# Antibody Fv variants against a bacterial DUF86 domain-containing protein

Target sequence: MVDRNIILSKMAAVQKHVRRVKTKRDIQEHEFLQDLDRQESILFNLQMAIQNCIDLAAHVVSEKDLGLPGSTNEIFYLLEDQGYIHQDLTERMVKATGFRNLLVHEYGEIDLKVVFKVSHEDVEDLEEFARVLGDLFG

Starting Fv: VH: QVQLVQSGAEVKKPGASVKVSCKASGYTFTDYRIHWVRQAPGQGLEWMGYIESYDGYIKYNEKFKGKATMTSDTSASTAYMELSSLRSDDTAVYYCARNAEGSQSLLYWGQGTTVTVSS VL: DIVMTQSPSTLSASVGDRVTITCKASQSVSNSLAWYQQKPGKAPKLLISDASTLQSGVPSRFSGSGSGTEFTLTISSLQPDDFATYFCQQVFHMPWTFGQGTKLEIK

This is the structural model for those sequences.
Amino acid sequence: MVDRNIILSKMAAVQKHVRRVKTKRDIQEHEFLQDLDRQESILFNLQMAIQNCIDLAAHVVSEKDLGLPGSTNEIFYLLEDQGYIHQDLTERMVKATGFRNLLVHEYGEIDLKVVFKVSHEDVEDLEEFARVLGDLFG
Amino acid sequence: QVQLVQSGAEVKKPGASVKVSCKASGYTFTDYRIHWVRQAPGQGLEWMGYIESYDGYIKYNEKFKGKATMTSDTSASTAYMELSSLRSDDTAVYYCARNAEGSQSLLYWGQGTTVTVSS
Amino acid sequence: DIVMTQSPSTLSASVGDRVTITCKASQSVSNSLAWYQQKPGKAPKLLISDASTLQSGVPSRFSGSGSGTEFTLTISSLQPDDFATYFCQQVFHMPWTFGQGTKLEIK
């Protein structure tokens, strides 16, 4: 059975970390590229927001017995198979997972212009994902 | 301007294989899935599955696992479906299709590829 | 698998008639239901997405309604171009499934 307290906790964590990214992203790109503390804050909060989305998705896949995913990306395809999310959101979450893998494995090699772009263009998708699952299971 | 163009009709003997192509144009190929749908003569439509052009993920309708193999070539903006160990009941028109933007409904369709399996 | 059942299987009608085709799902598909028109030798043409959203370029005489398990396609005043076969499709739960079709014939 899906645990409503876990859903609401992970949803709140996503919202918290996304809010922190939004607070820090409101500067010019050239200023971001020169501000190490801001870079590290955005990177940390993006990673945490994405991880909480992955954990939220994994909880639903496990409690609903939707299958054994062979990869983190497959977690989101399994949710889509049941109609819990639609393909556009699946694809955005798959891309977010790919970005999180770069943050974990290639932290010092990351293109900071890509980080700036993700923080401005893609972070709201994480909130949407959490909201969709919260509406279904919260 | 979105267009899906499929390879031409095929006549095959039982036990053979056939590979149908679906060339996409007018959009960014990796932004959308390619679905495959079959229609046997005088019959309705059956959804066979999709390939996700972005990452190569494939979802098969279980009915067609082992019969159909979906692949894509992103550099050529082309999806493929291979049918193996053909039987007479594989005779059908095979369509590729792409969803509408913001929807899971299939808006753009190829012209169809007729595969005929006869001895 | 979700079974989609259309009724009627065949419908005879005259130009100007109001025509209604129904589609029943074996379990809820929310509003994730599409309607297609198909003419002989042609690929299906999308008419309605999300149960009621008319696709761009589709005449306003076509409309869709319903949610959950029962859906309706309506043609308010039948035109000669509308004689075709109509299919519903659920796009909610994998595998996606089509109805068996409704052939609309001239009376």

The site on this DUF86 protein is a mostly helical stretch from Asn73 to Lys95, with Gly83 and His86 in loop positions. It includes the acids Glu74, Glu80, Asp81 and Glu91, along with Tyr77, Gln82, Gln87 and Val94. All structures and binding effects here are computed predictions, not experimental measurements.

Antibody residues are labelled heavy or light, and all others belong to the target. Numbering is sequential along each chain. Each variant is built on and compared with the baseline, the best design up to that point.

Variant 1. Were the binder to take on heavy Arg33 to Leu and heavy Asp55 to Asn, the predicted result would be a large loss of binding. In the baseline, heavy Arg33 in CDR-H1 forms salt bridges with Glu80 and Glu91 and rests against Gln87, while heavy Asp55 in CDR-H2 hydrogen-bonds to Tyr77. The variant cannot be placed reliably on the target. Leucine's lack of charge is a plausible cause, though the two mutations are not separated.

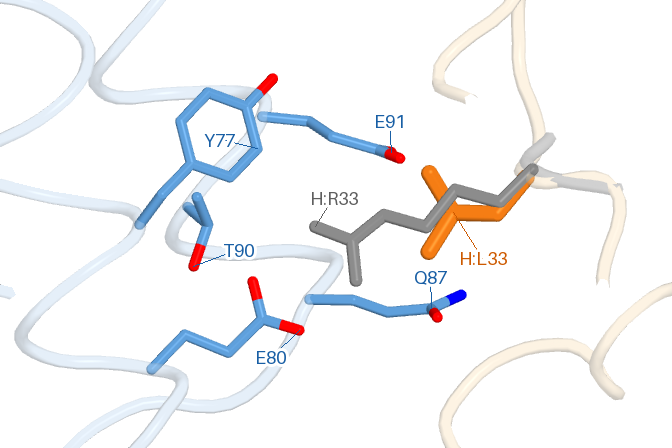
Heavy Arg33 to Leu, overlaid on the baseline pose, with the old side chain gray, the new one orange and target residues including Glu80, Gln87 and Glu91 blue. The close-ups each come from a single predicted structure, whose polar contacts are dashed; the text goes by what most predictions agree on, which may be fewer bonds.

Variant 2. Consider heavy Tyr57 to Val, which is predicted to worsen binding greatly. This CDR-H2 tyrosine lies against Glu74 and Tyr77, and with valine no dependable binding mode emerges. A short, branched side chain probably cannot cover the surface that the ring does.

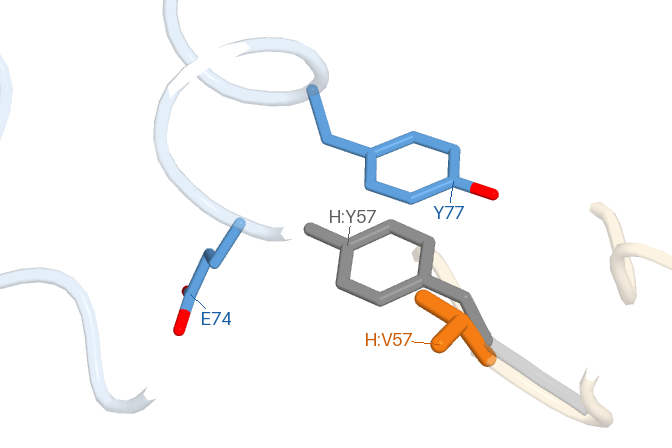
Heavy Tyr57 to Val, overlaid on the baseline pose beside target Glu74 and Tyr77.

Variant 3. With light Phe92 to Ser and light Met94 to Val, the modelled binder engages the target far less strongly than the baseline. These CDR-L3 residues make backbone-to-backbone hydrogen bonds with Gly83 and Asp81 respectively, and the methionine also leans on Asp81. The variant's pose is uncertain. Both replacements keep their backbone groups, so the cost may lie in packing or loop shape.

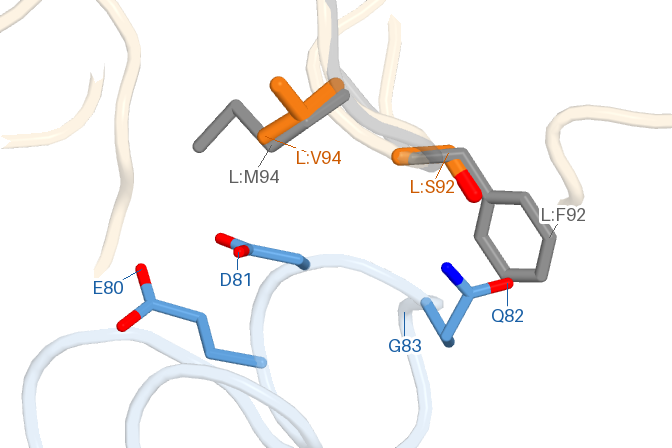
Light Phe92 to Ser and light Met94 to Val, with target Glu80, Asp81, Gln82 and Gly83.

Variant 4. The mutant combining heavy Arg33 to Lys and heavy Glu52 to Tyr is expected to bind far less avidly than the baseline. Heavy Glu52 in CDR-H2 touches Tyr77 and sits close to the like-charged Glu91. Tyrosine removes that acid and lysine keeps the positive charge at heavy 33, yet no convincing complex results. Lysine may be unable to span Glu80 and Glu91 as arginine's broad guanidinium group does.

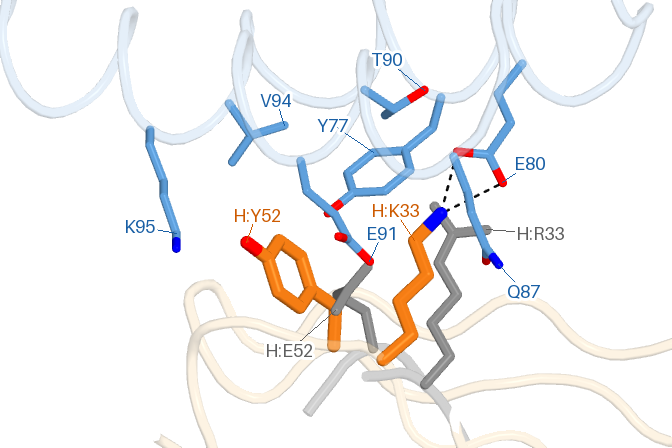
Heavy Arg33 to Lys and heavy Glu52 to Tyr, with target residues including Tyr77, Glu80 and Glu91.

Variant 5. Were heavy Arg33 to Asn paired with light His93 to Tyr, predicted binding would fall steeply. Light His93 in CDR-L3 contacts Gln82 in the baseline, but the variant's placement is too uncertain to show what tyrosine does there. Asparagine is short and neutral, so losing the arginine's salt bridges is again a likely contributor.

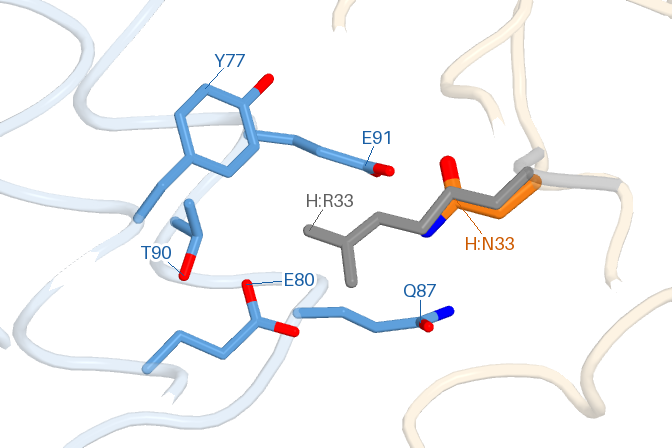
Heavy Arg33 to Asn, overlaid on the baseline pose near target Glu80, Gln87 and Glu91.

Variant 6. Consider light Met94 to Lys, which sharply worsens computed binding. A positive charge beside Asp81 looks attractive, but the variant finds no reliable pose. Heavy Lys59 already forms a salt bridge with Asp81, so another lysine may crowd that charge while giving up methionine's nonpolar packing.

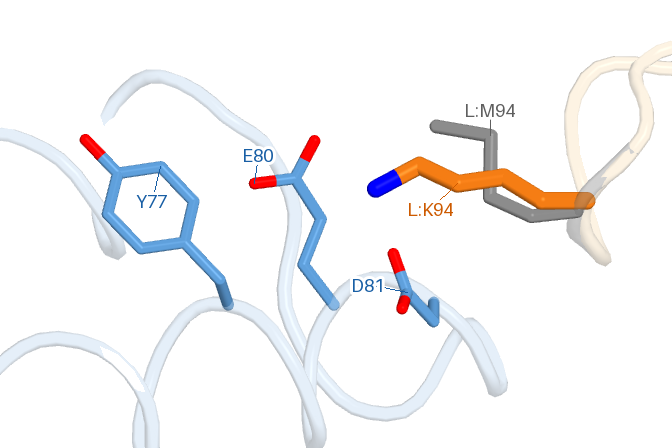
Light Met94 to Lys, overlaid on the baseline pose near target Tyr77, Glu80 and Asp81.

Variant 7. The variant with heavy Asp55 to Asn and heavy Gly102 to His is predicted to engage the target more strongly than the baseline. Heavy Asn55 keeps the hydrogen bond to Tyr77 but not the packing. In CDR-H3, heavy Gly102 only grazes Asp88, and the histidine makes no consistent contact. Elsewhere, light His93 gains a hydrogen bond to Gln82. Contacts at the mutated positions do not explain the gain. Both mutations enter the baseline.

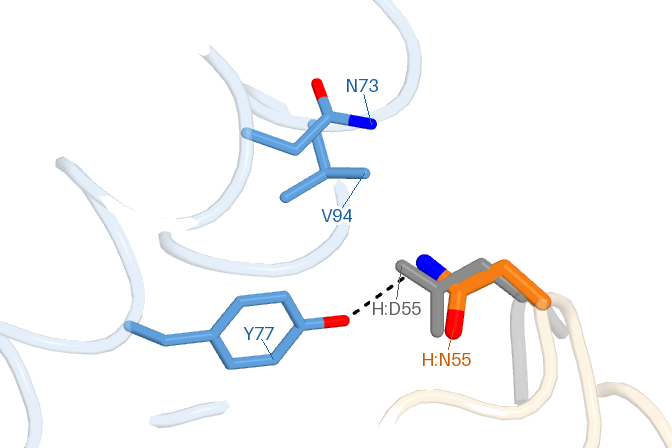
Heavy Asp55 to Asn, with target Asn73, Tyr77 and Val94.

Variant 8. The mutant carrying heavy Tyr54 to Pro and heavy Asn99 to Pro is expected to bind less avidly than the baseline. Heavy 54 in CDR-H2 loses its contact with Lys95, and heavy 99 in CDR-H3 trades a hydrogen bond to Gln87 for a faint touch. Heavy Tyr57 also stops packing against Glu74, as does heavy Gln104 against Gln87, although heavy Glu52 gains a hydrogen bond and packing with Tyr77. The prolines may reshape both loops.

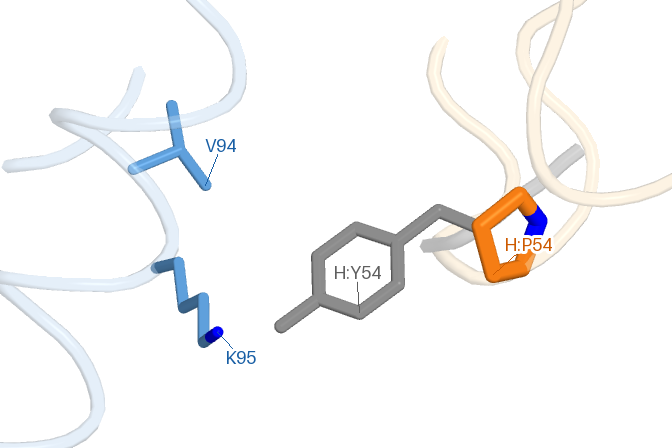
Heavy Tyr54 to Pro, with target Val94 and Lys95.

Variant 9. Were the binder to take on heavy Glu52 to Tyr and light His93 to Lys, the predicted result would be improved binding. Heavy Tyr52 still lies against Glu91, now without a like charge. Light Lys93 stays against Gln82 but lacks the histidine's hydrogen bond. The contact of heavy Tyr57 with Glu74 and the backbone bond of light Phe92 to Gly83 also disappear. Relief of repulsion may outweigh these losses, and lysine may suit the acidic site. Both mutations are carried forward.

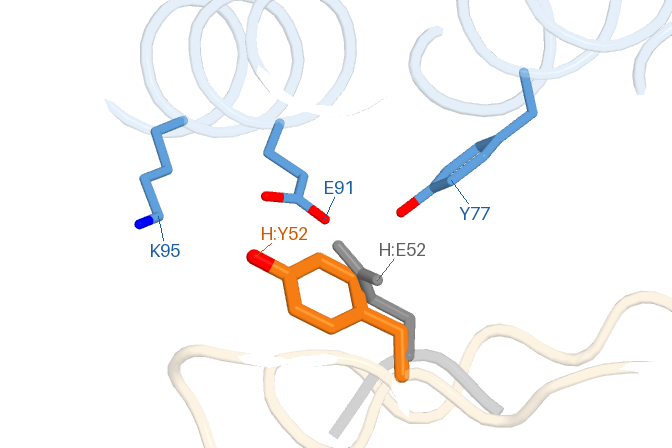
Heavy Glu52 to Tyr, with target Tyr77, Glu91 and Lys95.

Variant 10. Consider heavy Asp31 to Lys with heavy Arg33 to Leu, which makes modelled binding much worse. Heavy Asp31 in CDR-H1 scarcely reaches Glu91, whereas the arginine pairs with both Glu80 and Glu91. No trustworthy pose remains, suggesting that a positive charge nearby cannot replace those salt bridges.

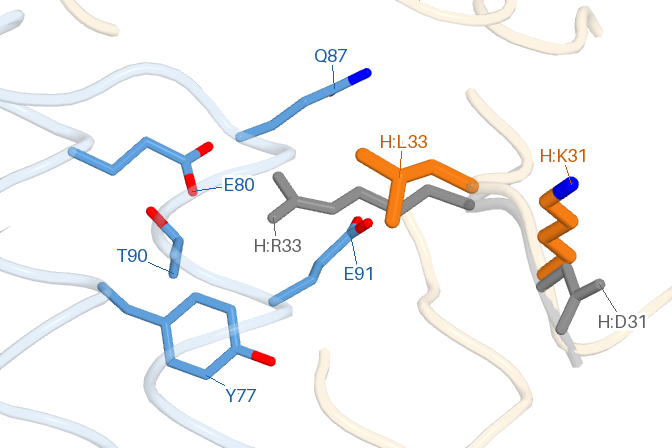
Heavy Arg33 to Leu and heavy Asp31 to Lys, overlaid on the baseline pose near target Glu80, Gln87 and Glu91.

Variant 11. With heavy Asn55 to Thr and heavy Gln104 to Ser, the binder is predicted to engage the target less strongly than the baseline. Threonine preserves the hydrogen bond to Tyr77. Heavy Gln104 in CDR-H3 lies along His86 and Gln87 and hydrogen-bonds to the Gln87 backbone, while serine only brushes Gln87. That lost reach is the likelier cause.

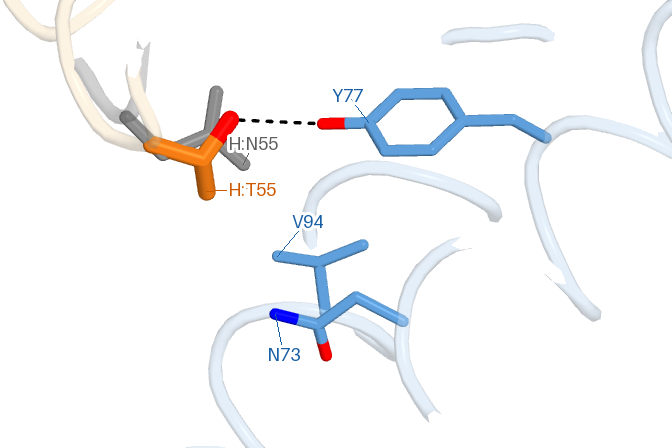
Heavy Asn55 to Thr, with target Asn73, Tyr77 and Val94.

Variant 12. The mutant with heavy Asp31 to Val and heavy Arg33 to Asn is expected to bind far less avidly than the baseline. Its position on the target is unresolved. Heavy Asp31 has little contact to lose, so suspicion falls on the missing salt bridges to Glu80 and Glu91.

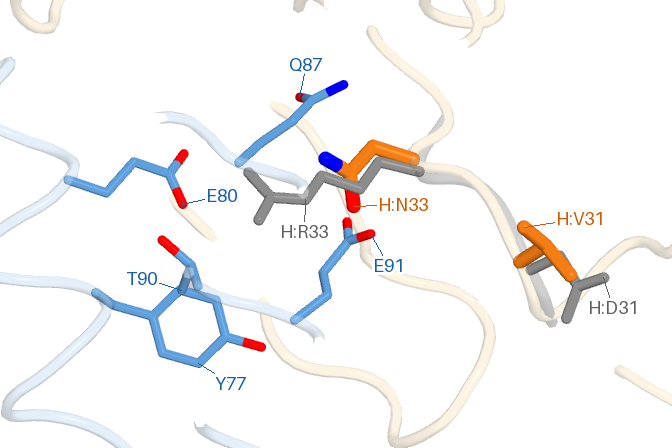
Heavy Arg33 to Asn and heavy Asp31 to Val, overlaid on the baseline pose near target Glu80, Gln87 and Glu91.

Variant 13. Were heavy Gln104 to His combined with light Met94 to Asp, the computed result would be a large loss of binding. Heavy His104 hydrogen-bonds to Glu80 and touches Gln87, but gives up His86 and the Gln87 backbone bond. Light Asp94 puts an acid against Asp81. New contacts form between heavy Tyr52 and Tyr77, heavy Tyr54 and Val94, and heavy His102 and Asp88, but repulsion and the lost glutamine contacts may count for more.

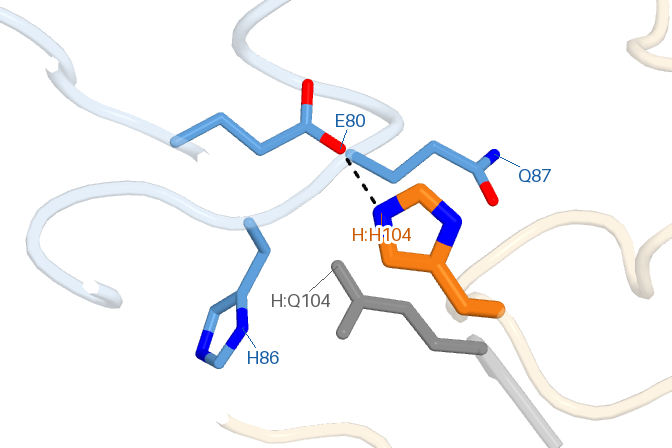
Heavy Gln104 to His, with target Glu80, His86 and Gln87.

Variant 14. Consider heavy Gln104 to Leu with light Lys93 to Arg, which greatly worsens predicted binding. Leucine still meets His86 and Gln87, but its side chain cannot hydrogen-bond to the target backbone. Light Arg93 keeps the Gln82 contact and adds a bond to that residue's backbone. This points to the glutamine's amide as important, though a cost from the arginine cannot be excluded.

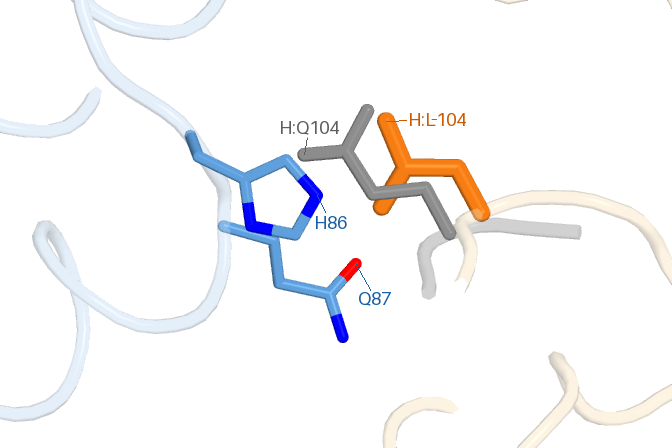
Heavy Gln104 to Leu, with target His86 and Gln87.

Variant 15. The heavy His102 to Gly variant is predicted to engage the target about as strongly as the baseline. Histidine has no stable partner on the target, and glycine only skims His86 and Asp88, which fits a peripheral position. The baseline keeps histidine.

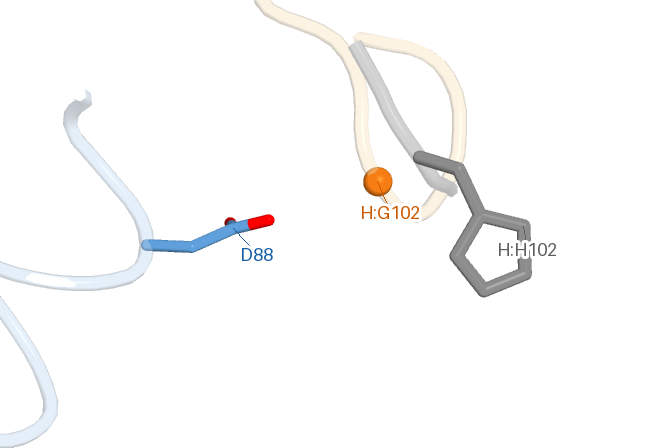
Heavy His102 to Gly, with target Asp88.

Variant 16. The heavy Tyr57 to Asn mutant is expected to bind less avidly than the baseline. Both side chains touch Tyr77, so the contacts alone do not explain the drop. As with valine, the smaller residue probably offers less surface than the aromatic ring.

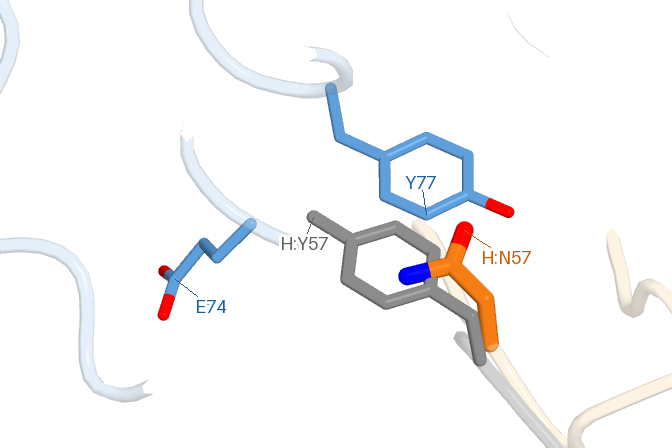
Heavy Tyr57 to Asn, with target Glu74 and Tyr77.

Variant 17. Were the binder to take on heavy Asn55 to Asp, predicted binding would improve. Aspartate keeps the hydrogen bond to Tyr77 and packs against it again, while heavy Tyr54 regains Val94 and heavy Tyr57 regains Glu74. CDR-H2 seems to sit more snugly in this background. The mutation is kept, reversing part of variant 7, whose gain remains unexplained.

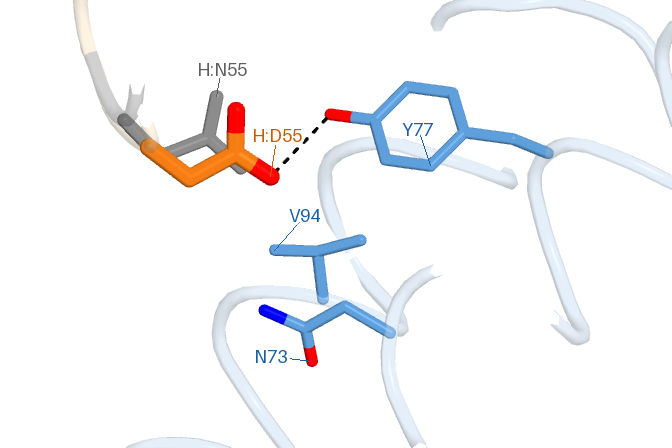
Heavy Asn55 to Asp, with target Asn73, Tyr77 and Val94.

The best design overall is variant 17: VH: QVQLVQSGAEVKKPGASVKVSCKASGYTFTDYRIHWVRQAPGQGLEWMGYIYSYDGYIKYNEKFKGKATMTSDTSASTAYMELSSLRSDDTAVYYCARNAEHSQSLLYWGQGTTVTVSS VL: DIVMTQSPSTLSASVGDRVTITCKASQSVSNSLAWYQQKPGKAPKLLISDASTLQSGVPSRFSGSGSGTEFTLTISSLQPDDFATYFCQQVFKMPWTFGQGTKLEIK

It differs from the start by heavy Glu52 to Tyr, heavy Gly102 to His and light His93 to Lys. It is predicted to bind far better than the start, and its interface is modelled with confidence.

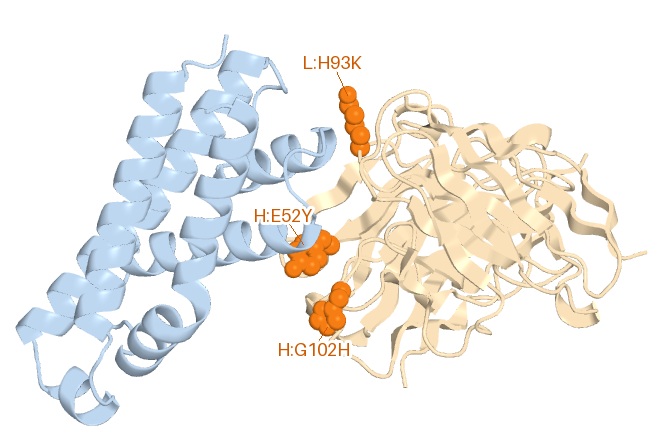
The whole final complex, with the target pale blue, the binder pale orange and side chains that differ from the start as orange spheres.

Against this target, the predictions favor arginine at heavy 33, bridging Glu80 and Glu91. Every variant replacing it fares far worse, even with lysine, although each also carries a second mutation. In CDR-H2 they favor an aromatic ring at heavy 57 against Glu74 and Tyr77, and aspartate at heavy 55 bonded to Tyr77. The best model also has a neutral tyrosine at heavy 52 beside Glu91, heavy Tyr54 on Val94 and Lys95, and heavy Lys59, never varied, paired with Asp81.

In the CDR3 loops, the predictions favor methionine at light 94 against Asp81 and, from paired mutations only, glutamine at heavy 104 reaching the Gln87 backbone and lysine at light 93 beside Gln82. Heavy 102 accepts glycine or histidine. They argue against acids facing Glu91 or Asp81, either charge at light 94, smaller side chains at heavy 57, and the pair of prolines at heavy 54 and 99.